# An antibody Fv against a cupin domain

Our target is a cupin type-2 domain-containing protein from Actinomycetota.

Target sequence: MTDSGPWTVRNLREIDDAAAGHGFGEIQEARFASKELEATRTGLSLQRIKPDRSSAFAHRHREAEEIYVVLSGSGHAHLDGETIELRPLDALRVAPAVVRSFAAGPDGLELLALGAAHPGDAELIPPAG

The site spans helices, strands and loops, and our binder is an antibody Fv.

Starting sequences: VH: EVKLLESGPGLVAPSESLSITCTISGFKVTHYGVSWIRQPPGKGLEWLGVIWTNGYTVFNSLFKSRLSITRDNSKSQVFLEMDSLQTDDTAMYYCAKDEDYLPAAYWGQGTSVTVSS VL: EIVMTQSPKFMSTSIGDRVNITCKATQNANIQVTWYQQKPGQSPQALIFLATYRATGVPARFTGSGSGTDFTLTINNVKSEDLADYFCLQSVSKERTFGSGTKLEIK

Every structure and binding effect here is inferred by computation; none is measured. H: and L: mark the binder's heavy and light chains, target residues have no prefix, and numbering runs sequentially along each chain.

The site offers the rings of His22, Phe24, Phe32 and Phe57, a hydrophobic stretch from Leu124 to Pro126, and charges at Lys35, Glu38 and Arg62. At the start, H:Tyr101 and L:Leu50 lie against the phenylalanines, while L:Ile31 follows the hydrophobic stretch. We compare each mutant with the best design so far, the parent.

## CDR-H2 and CDR-L3

We begin with glutamate in place of H:Tyr56 and serine in place of L:Val92. The mutant ranks higher and becomes the parent.

Position H:56 has no lasting target contact in either form, and L:92 keeps its backbone hydrogen bond to Arg62, so neither explains the gain directly. Elsewhere, H:Lys28 forms a salt bridge with Glu38, H:Trp52 meets Pro119 and H:Asp100 meets Gly120.

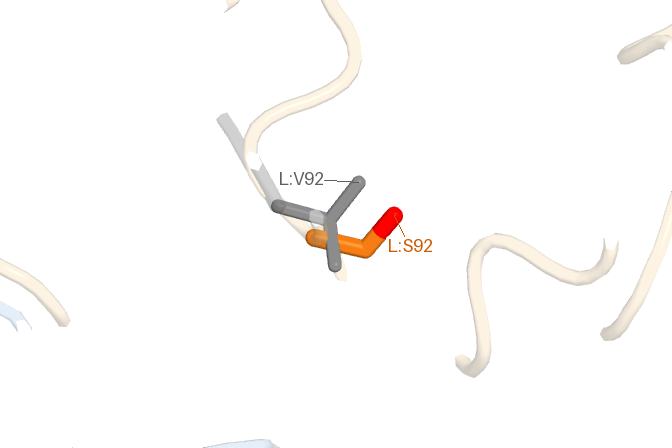
Serine in place of L:Val92, with the old side chain gray and the new one orange; target residues, blue in close-ups, are too distant to appear here. Here and below, any dashes link polar atoms that lie close in one sampled model; only those that persist from model to model count as bonds in the text.

## CDR-H3 and the aromatic patch

Now take phenylalanine in place of H:Tyr101, with histidine in place of the framework residue L:Phe49. The predicted effect is positive, and both mutations carry forward.

Without its hydroxyl, the H:101 ring keeps Phe32, Phe57 and Leu124 and adds His22 and Phe24. L:His49 still rests against His22, but its polar ring also hydrogen-bonds to that residue's backbone, and H:Glu99 gains a bond to His22 too. Either mutation could be responsible.

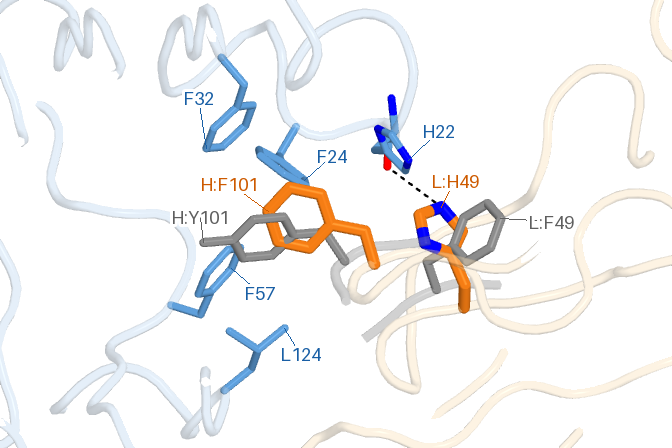
Phenylalanine in place of H:Tyr101 and histidine in place of L:Phe49, with His22, Phe24, Phe32, Phe57 and Leu124.

Next comes histidine in place of H:Phe101, with leucine in place of L:Tyr53 in CDR-L2. This scores far below the parent, which stays.

In the parent, H:Phe101 sits among the target's rings and L:Tyr53 covers Gly23 and Phe24. The mutant cannot be placed reliably on the target, so we have no new contacts to inspect. A polar imidazole may suit the patch poorly, but losing the tyrosine could also matter.

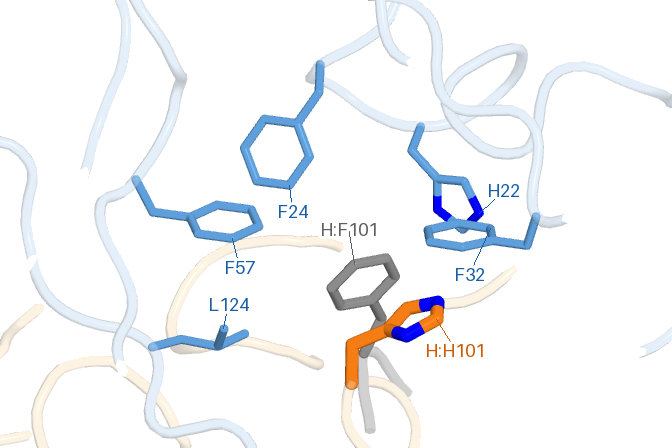
Histidine in place of H:Phe101, with His22, Phe24, Phe32, Phe57 and Leu124.

Consider aspartate in place of H:Asn54, tyrosine in place of H:Leu102 and proline in place of L:Ser93. The combination is computed to be strongly unfavorable and is dropped.

Position H:54 stays against Pro119. The tyrosine reaches His22 and Phe24, where leucine only grazes His22, and the proline gives up a faint contact with Arg62. Hydrogen bonds appear elsewhere, but those from H:His31 to Glu38 and H:Glu99 to His22 disappear. We cannot separate the costs of added charge, bulk and backbone rigidity.

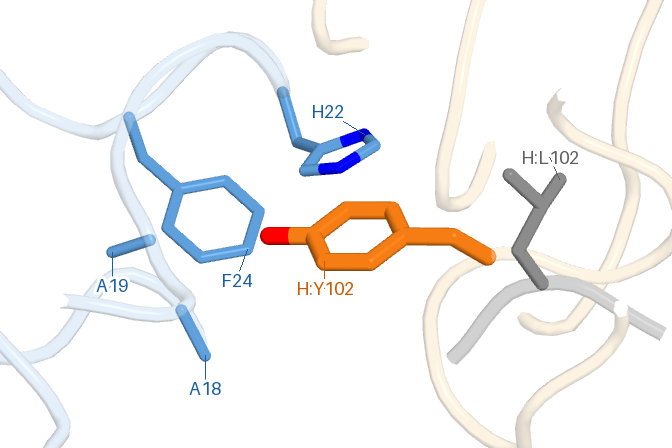
Tyrosine in place of H:Leu102, with Ala18, Ala19, His22 and Phe24.

## CDR-L1 and the hydrophobic stretch

With glycine in place of L:Asn30, the mutant is predicted to bind more tightly, and it takes over as parent.

Asparagine lies against Leu124 and Ile125, whereas glycine merely brushes them and Pro126. Over in the heavy chain, H:Asp100 gains a salt bridge with Lys35 and a backbone hydrogen bond to His22. Perhaps removing the side chain lets the whole Fv settle more comfortably.

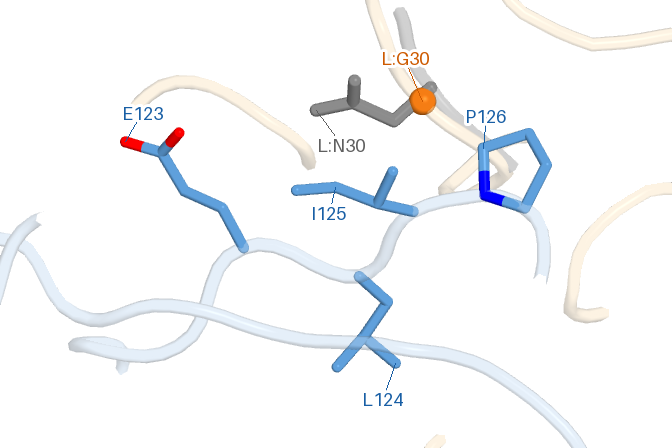
Glycine in place of L:Asn30, with Glu123, Leu124, Ile125 and Pro126.

## CDR-H3 at His22 and Lys35

Here we have aspartate in place of H:Glu99, glutamate in place of H:Asp100 and isoleucine in place of H:Leu102. The mutant scores above the parent, and all three are kept.

Positions H:99 and H:102 go from skimming His22 to resting against it, with a hydrogen bond from the aspartate. The longer H:Glu100 retains Phe32 and the Lys35 salt bridge while reaching Ala18, as H:Phe101 now does too. Charge is unchanged, which suggests a collective improvement in fit.

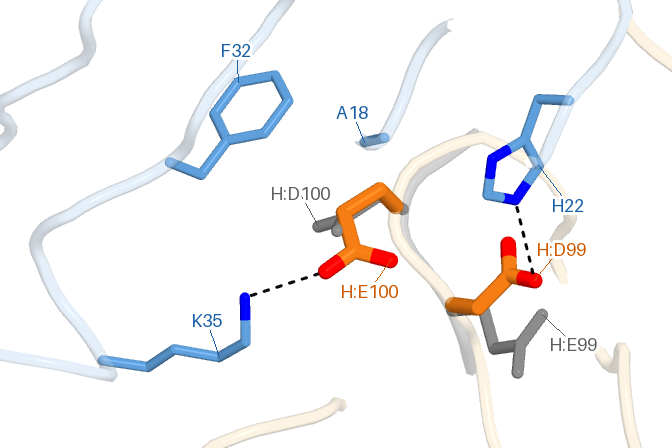
Aspartate in place of H:Glu99 and glutamate in place of H:Asp100, with Ala18, His22, Phe32 and Lys35.

## The light-chain loops

Arginine in place of L:Leu50, in CDR-L2, ranks lower, so leucine stays.

Leucine contacts Phe57. Arginine keeps that contact and adds Leu124, but H:Phe101 loses Phe57. A long, charged side chain on this greasy surface may disturb the neighboring packing.

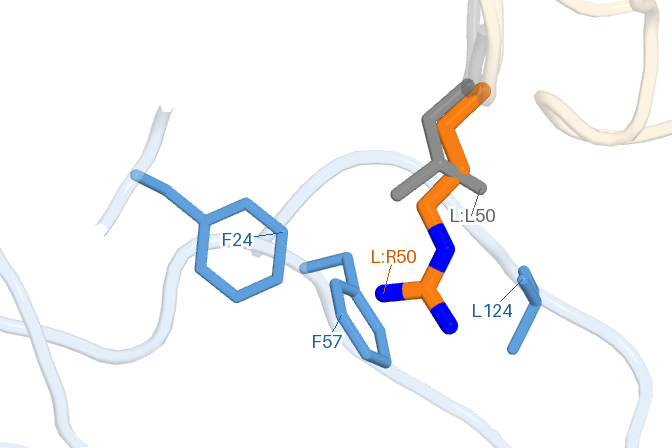
Arginine in place of L:Leu50, with Phe24, Phe57 and Leu124.

Now combine proline in place of L:Gly30, phenylalanine in place of L:Tyr53 and alanine in place of L:Ser92. The predicted effect is negative, and the parent stands.

The contacts of L:53 with Gly23 and Phe24 survive, as does the L:92 backbone bond to Arg62. Proline presses against Glu123 and Ile125, while L:Ser67 loses Pro126 and L:Lys94 loses Arg62. A stiffer CDR-L1 is a plausible cause, though this mutant does not isolate it.

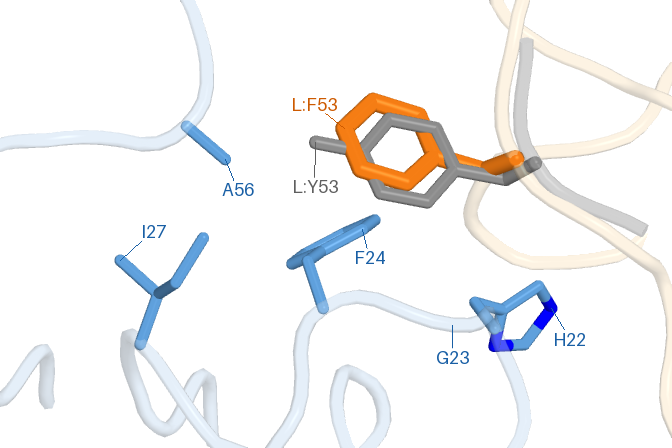
Phenylalanine in place of L:Tyr53, with His22, Gly23, Phe24, Ile27 and Ala56.

## The aromatic patch and its charged neighbors

Valine in place of H:Phe101 gives a mutant predicted to bind far more weakly, and we leave it behind.

Phenylalanine spans Ala18, His22, Phe24, Phe32 and Phe57; valine reaches only His22. It is probably too short to fill the space, and new contacts between H:Glu100 and Gly120 do not compensate.

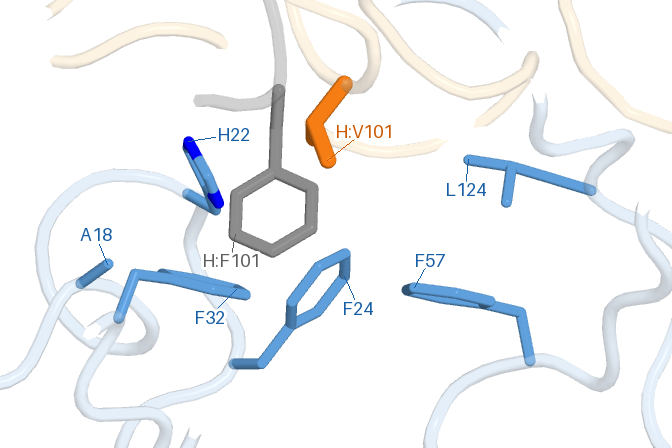
Valine in place of H:Phe101, with Ala18, His22, Phe24, Phe32, Phe57 and Leu124.

Glutamate in place of L:Lys94, in CDR-L3, ranks about level with the parent, which keeps its lysine.

Both side chains lie against Arg62. You might expect the charge reversal to help, but no salt bridge appears.

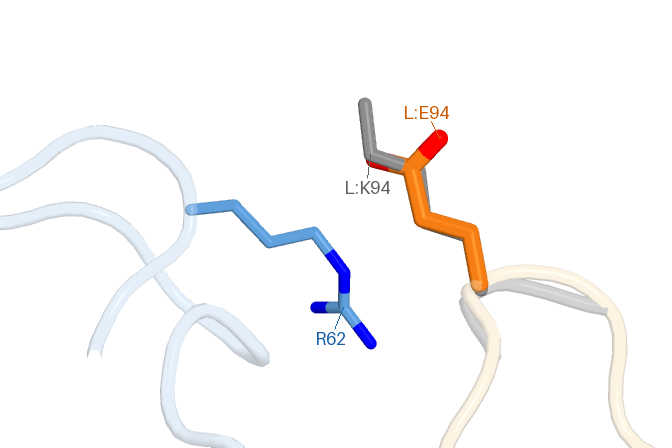
Glutamate in place of L:Lys94, with Arg62.

Next, aspartate in place of H:Glu100 and asparagine in place of L:Gly30 restore two starting residues. The pair is computed to be unfavorable and is not kept.

Aspartate preserves the contacts with Ala18, Phe32 and Lys35. Asparagine settles against Ile125, and L:Ser67 loses Pro126. The earlier single mutation points toward L:30, although the shorter acid may contribute.

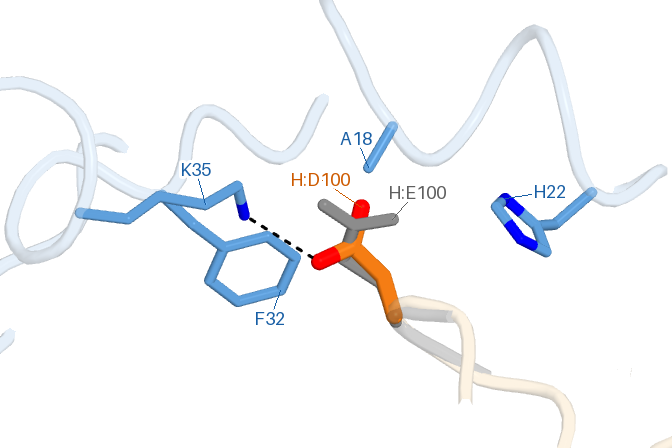
Aspartate in place of H:Glu100, with Ala18, His22, Phe32 and Lys35.

Leucine in place of H:Phe101 scores below the parent, so the ring remains.

Leucine holds His22 and Phe24 but loses Ala18, Phe32 and Phe57. The penalty is milder than valine's, consistent with a preference for covering more of the patch.

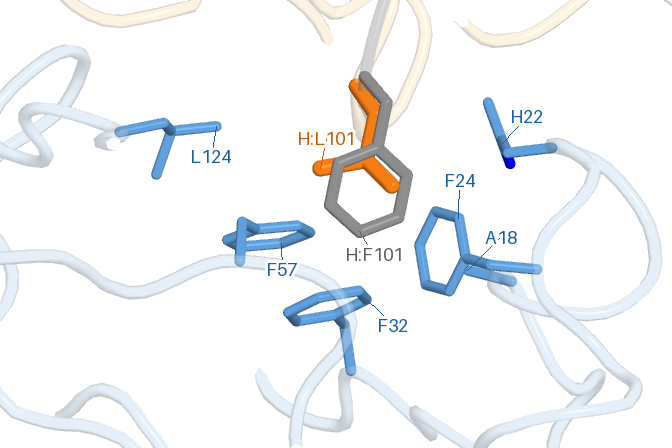
Leucine in place of H:Phe101, with Ala18, His22, Phe24, Phe32, Phe57 and Leu124.

## CDR-L2 at Phe57

Phenylalanine in place of L:Leu50 ranks far lower and is discarded.

The ring adds Phe24 and Leu124 to leucine's Phe57 contact, but the Fv shifts on the target. The hydrogen bonds from H:His31 to Glu38 and H:Asp99 to His22 break. Extra bulk here seems to unseat the heavy chain.

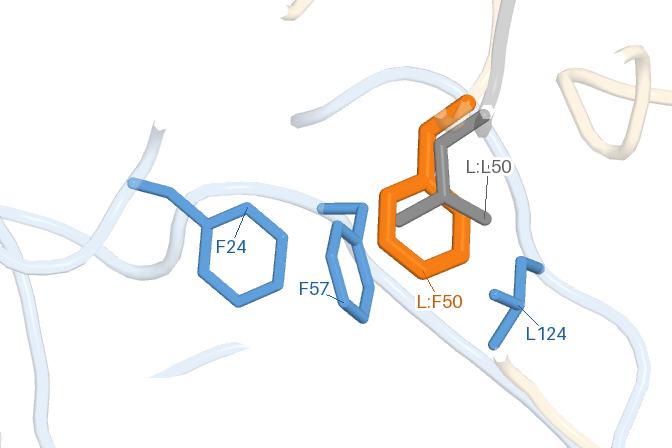
Phenylalanine in place of L:Leu50, with Phe24, Phe57 and Leu124.

With valine in place of L:Leu50, the mutant is predicted to bind more weakly, and the parent is unchanged.

Valine keeps Phe57 and picks up Leu124, while L:Ser67 loses Pro126. The contacts offer no clear explanation, though leucine's shape may simply fit better.

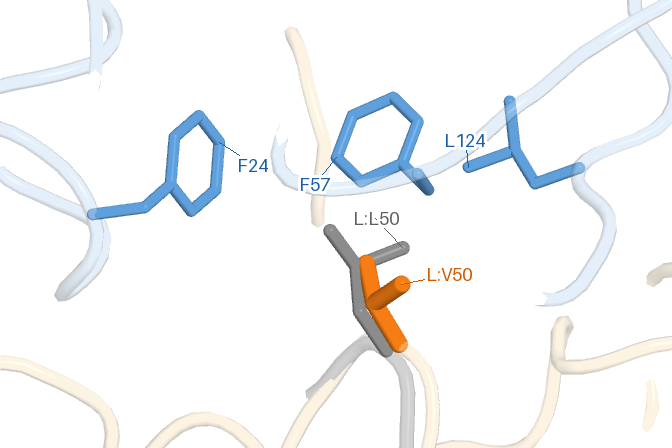
Valine in place of L:Leu50, with Phe24, Phe57 and Leu124.

## The whole interface

The best design is our current parent, which ranks far higher than the start. It carries H:Glu56, H:Asp99, H:Glu100, H:Phe101, H:Ile102, L:Gly30, L:His49 and L:Ser92.

Final sequences: VH: EVKLLESGPGLVAPSESLSITCTISGFKVTHYGVSWIRQPPGKGLEWLGVIWTNGETVFNSLFKSRLSITRDNSKSQVFLEMDSLQTDDTAMYYCAKDDEFIPAAYWGQGTSVTVSS VL: EIVMTQSPKFMSTSIGDRVNITCKATQNAGIQVTWYQQKPGQSPQALIHLATYRATGVPARFTGSGSGTDFTLTINNVKSEDLADYFCLQSSSKERTFGSGTKLEIK

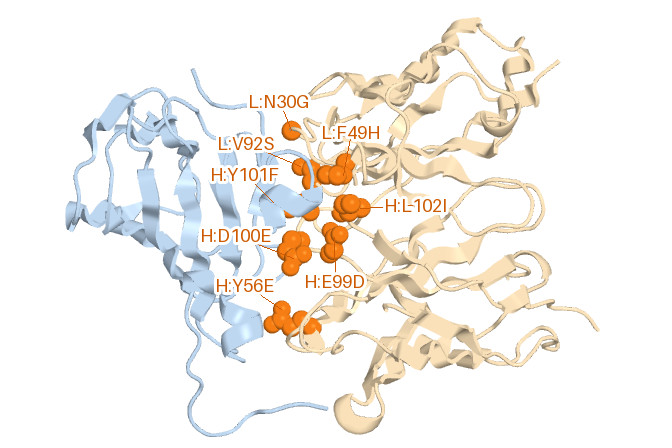
The final complex, with the target pale blue, the binder pale orange and side chains that differ from the start as orange spheres.

So what does this target want? The predictions favor phenylalanine at H:101 across the aromatic patch, leucine at L:50 against Phe57, and glycine at L:30. Beside that glycine, L:Ile31 and L:Gln32, never varied here, hydrogen-bond to the Leu124 backbone.

With less certainty, because these residues arrive in combinations, the predictions favor surrounding His22 with hydrogen-bonding side chains at H:99 and L:49 and a branched hydrophobe at H:102. An acid at H:100 pairs with Lys35.

They disfavor smaller aliphatic residues at H:101, and arginine, phenylalanine or valine at L:50. All three of those L:50 mutations add local contact yet rank lower, so judge a mutation by what happens across both chains.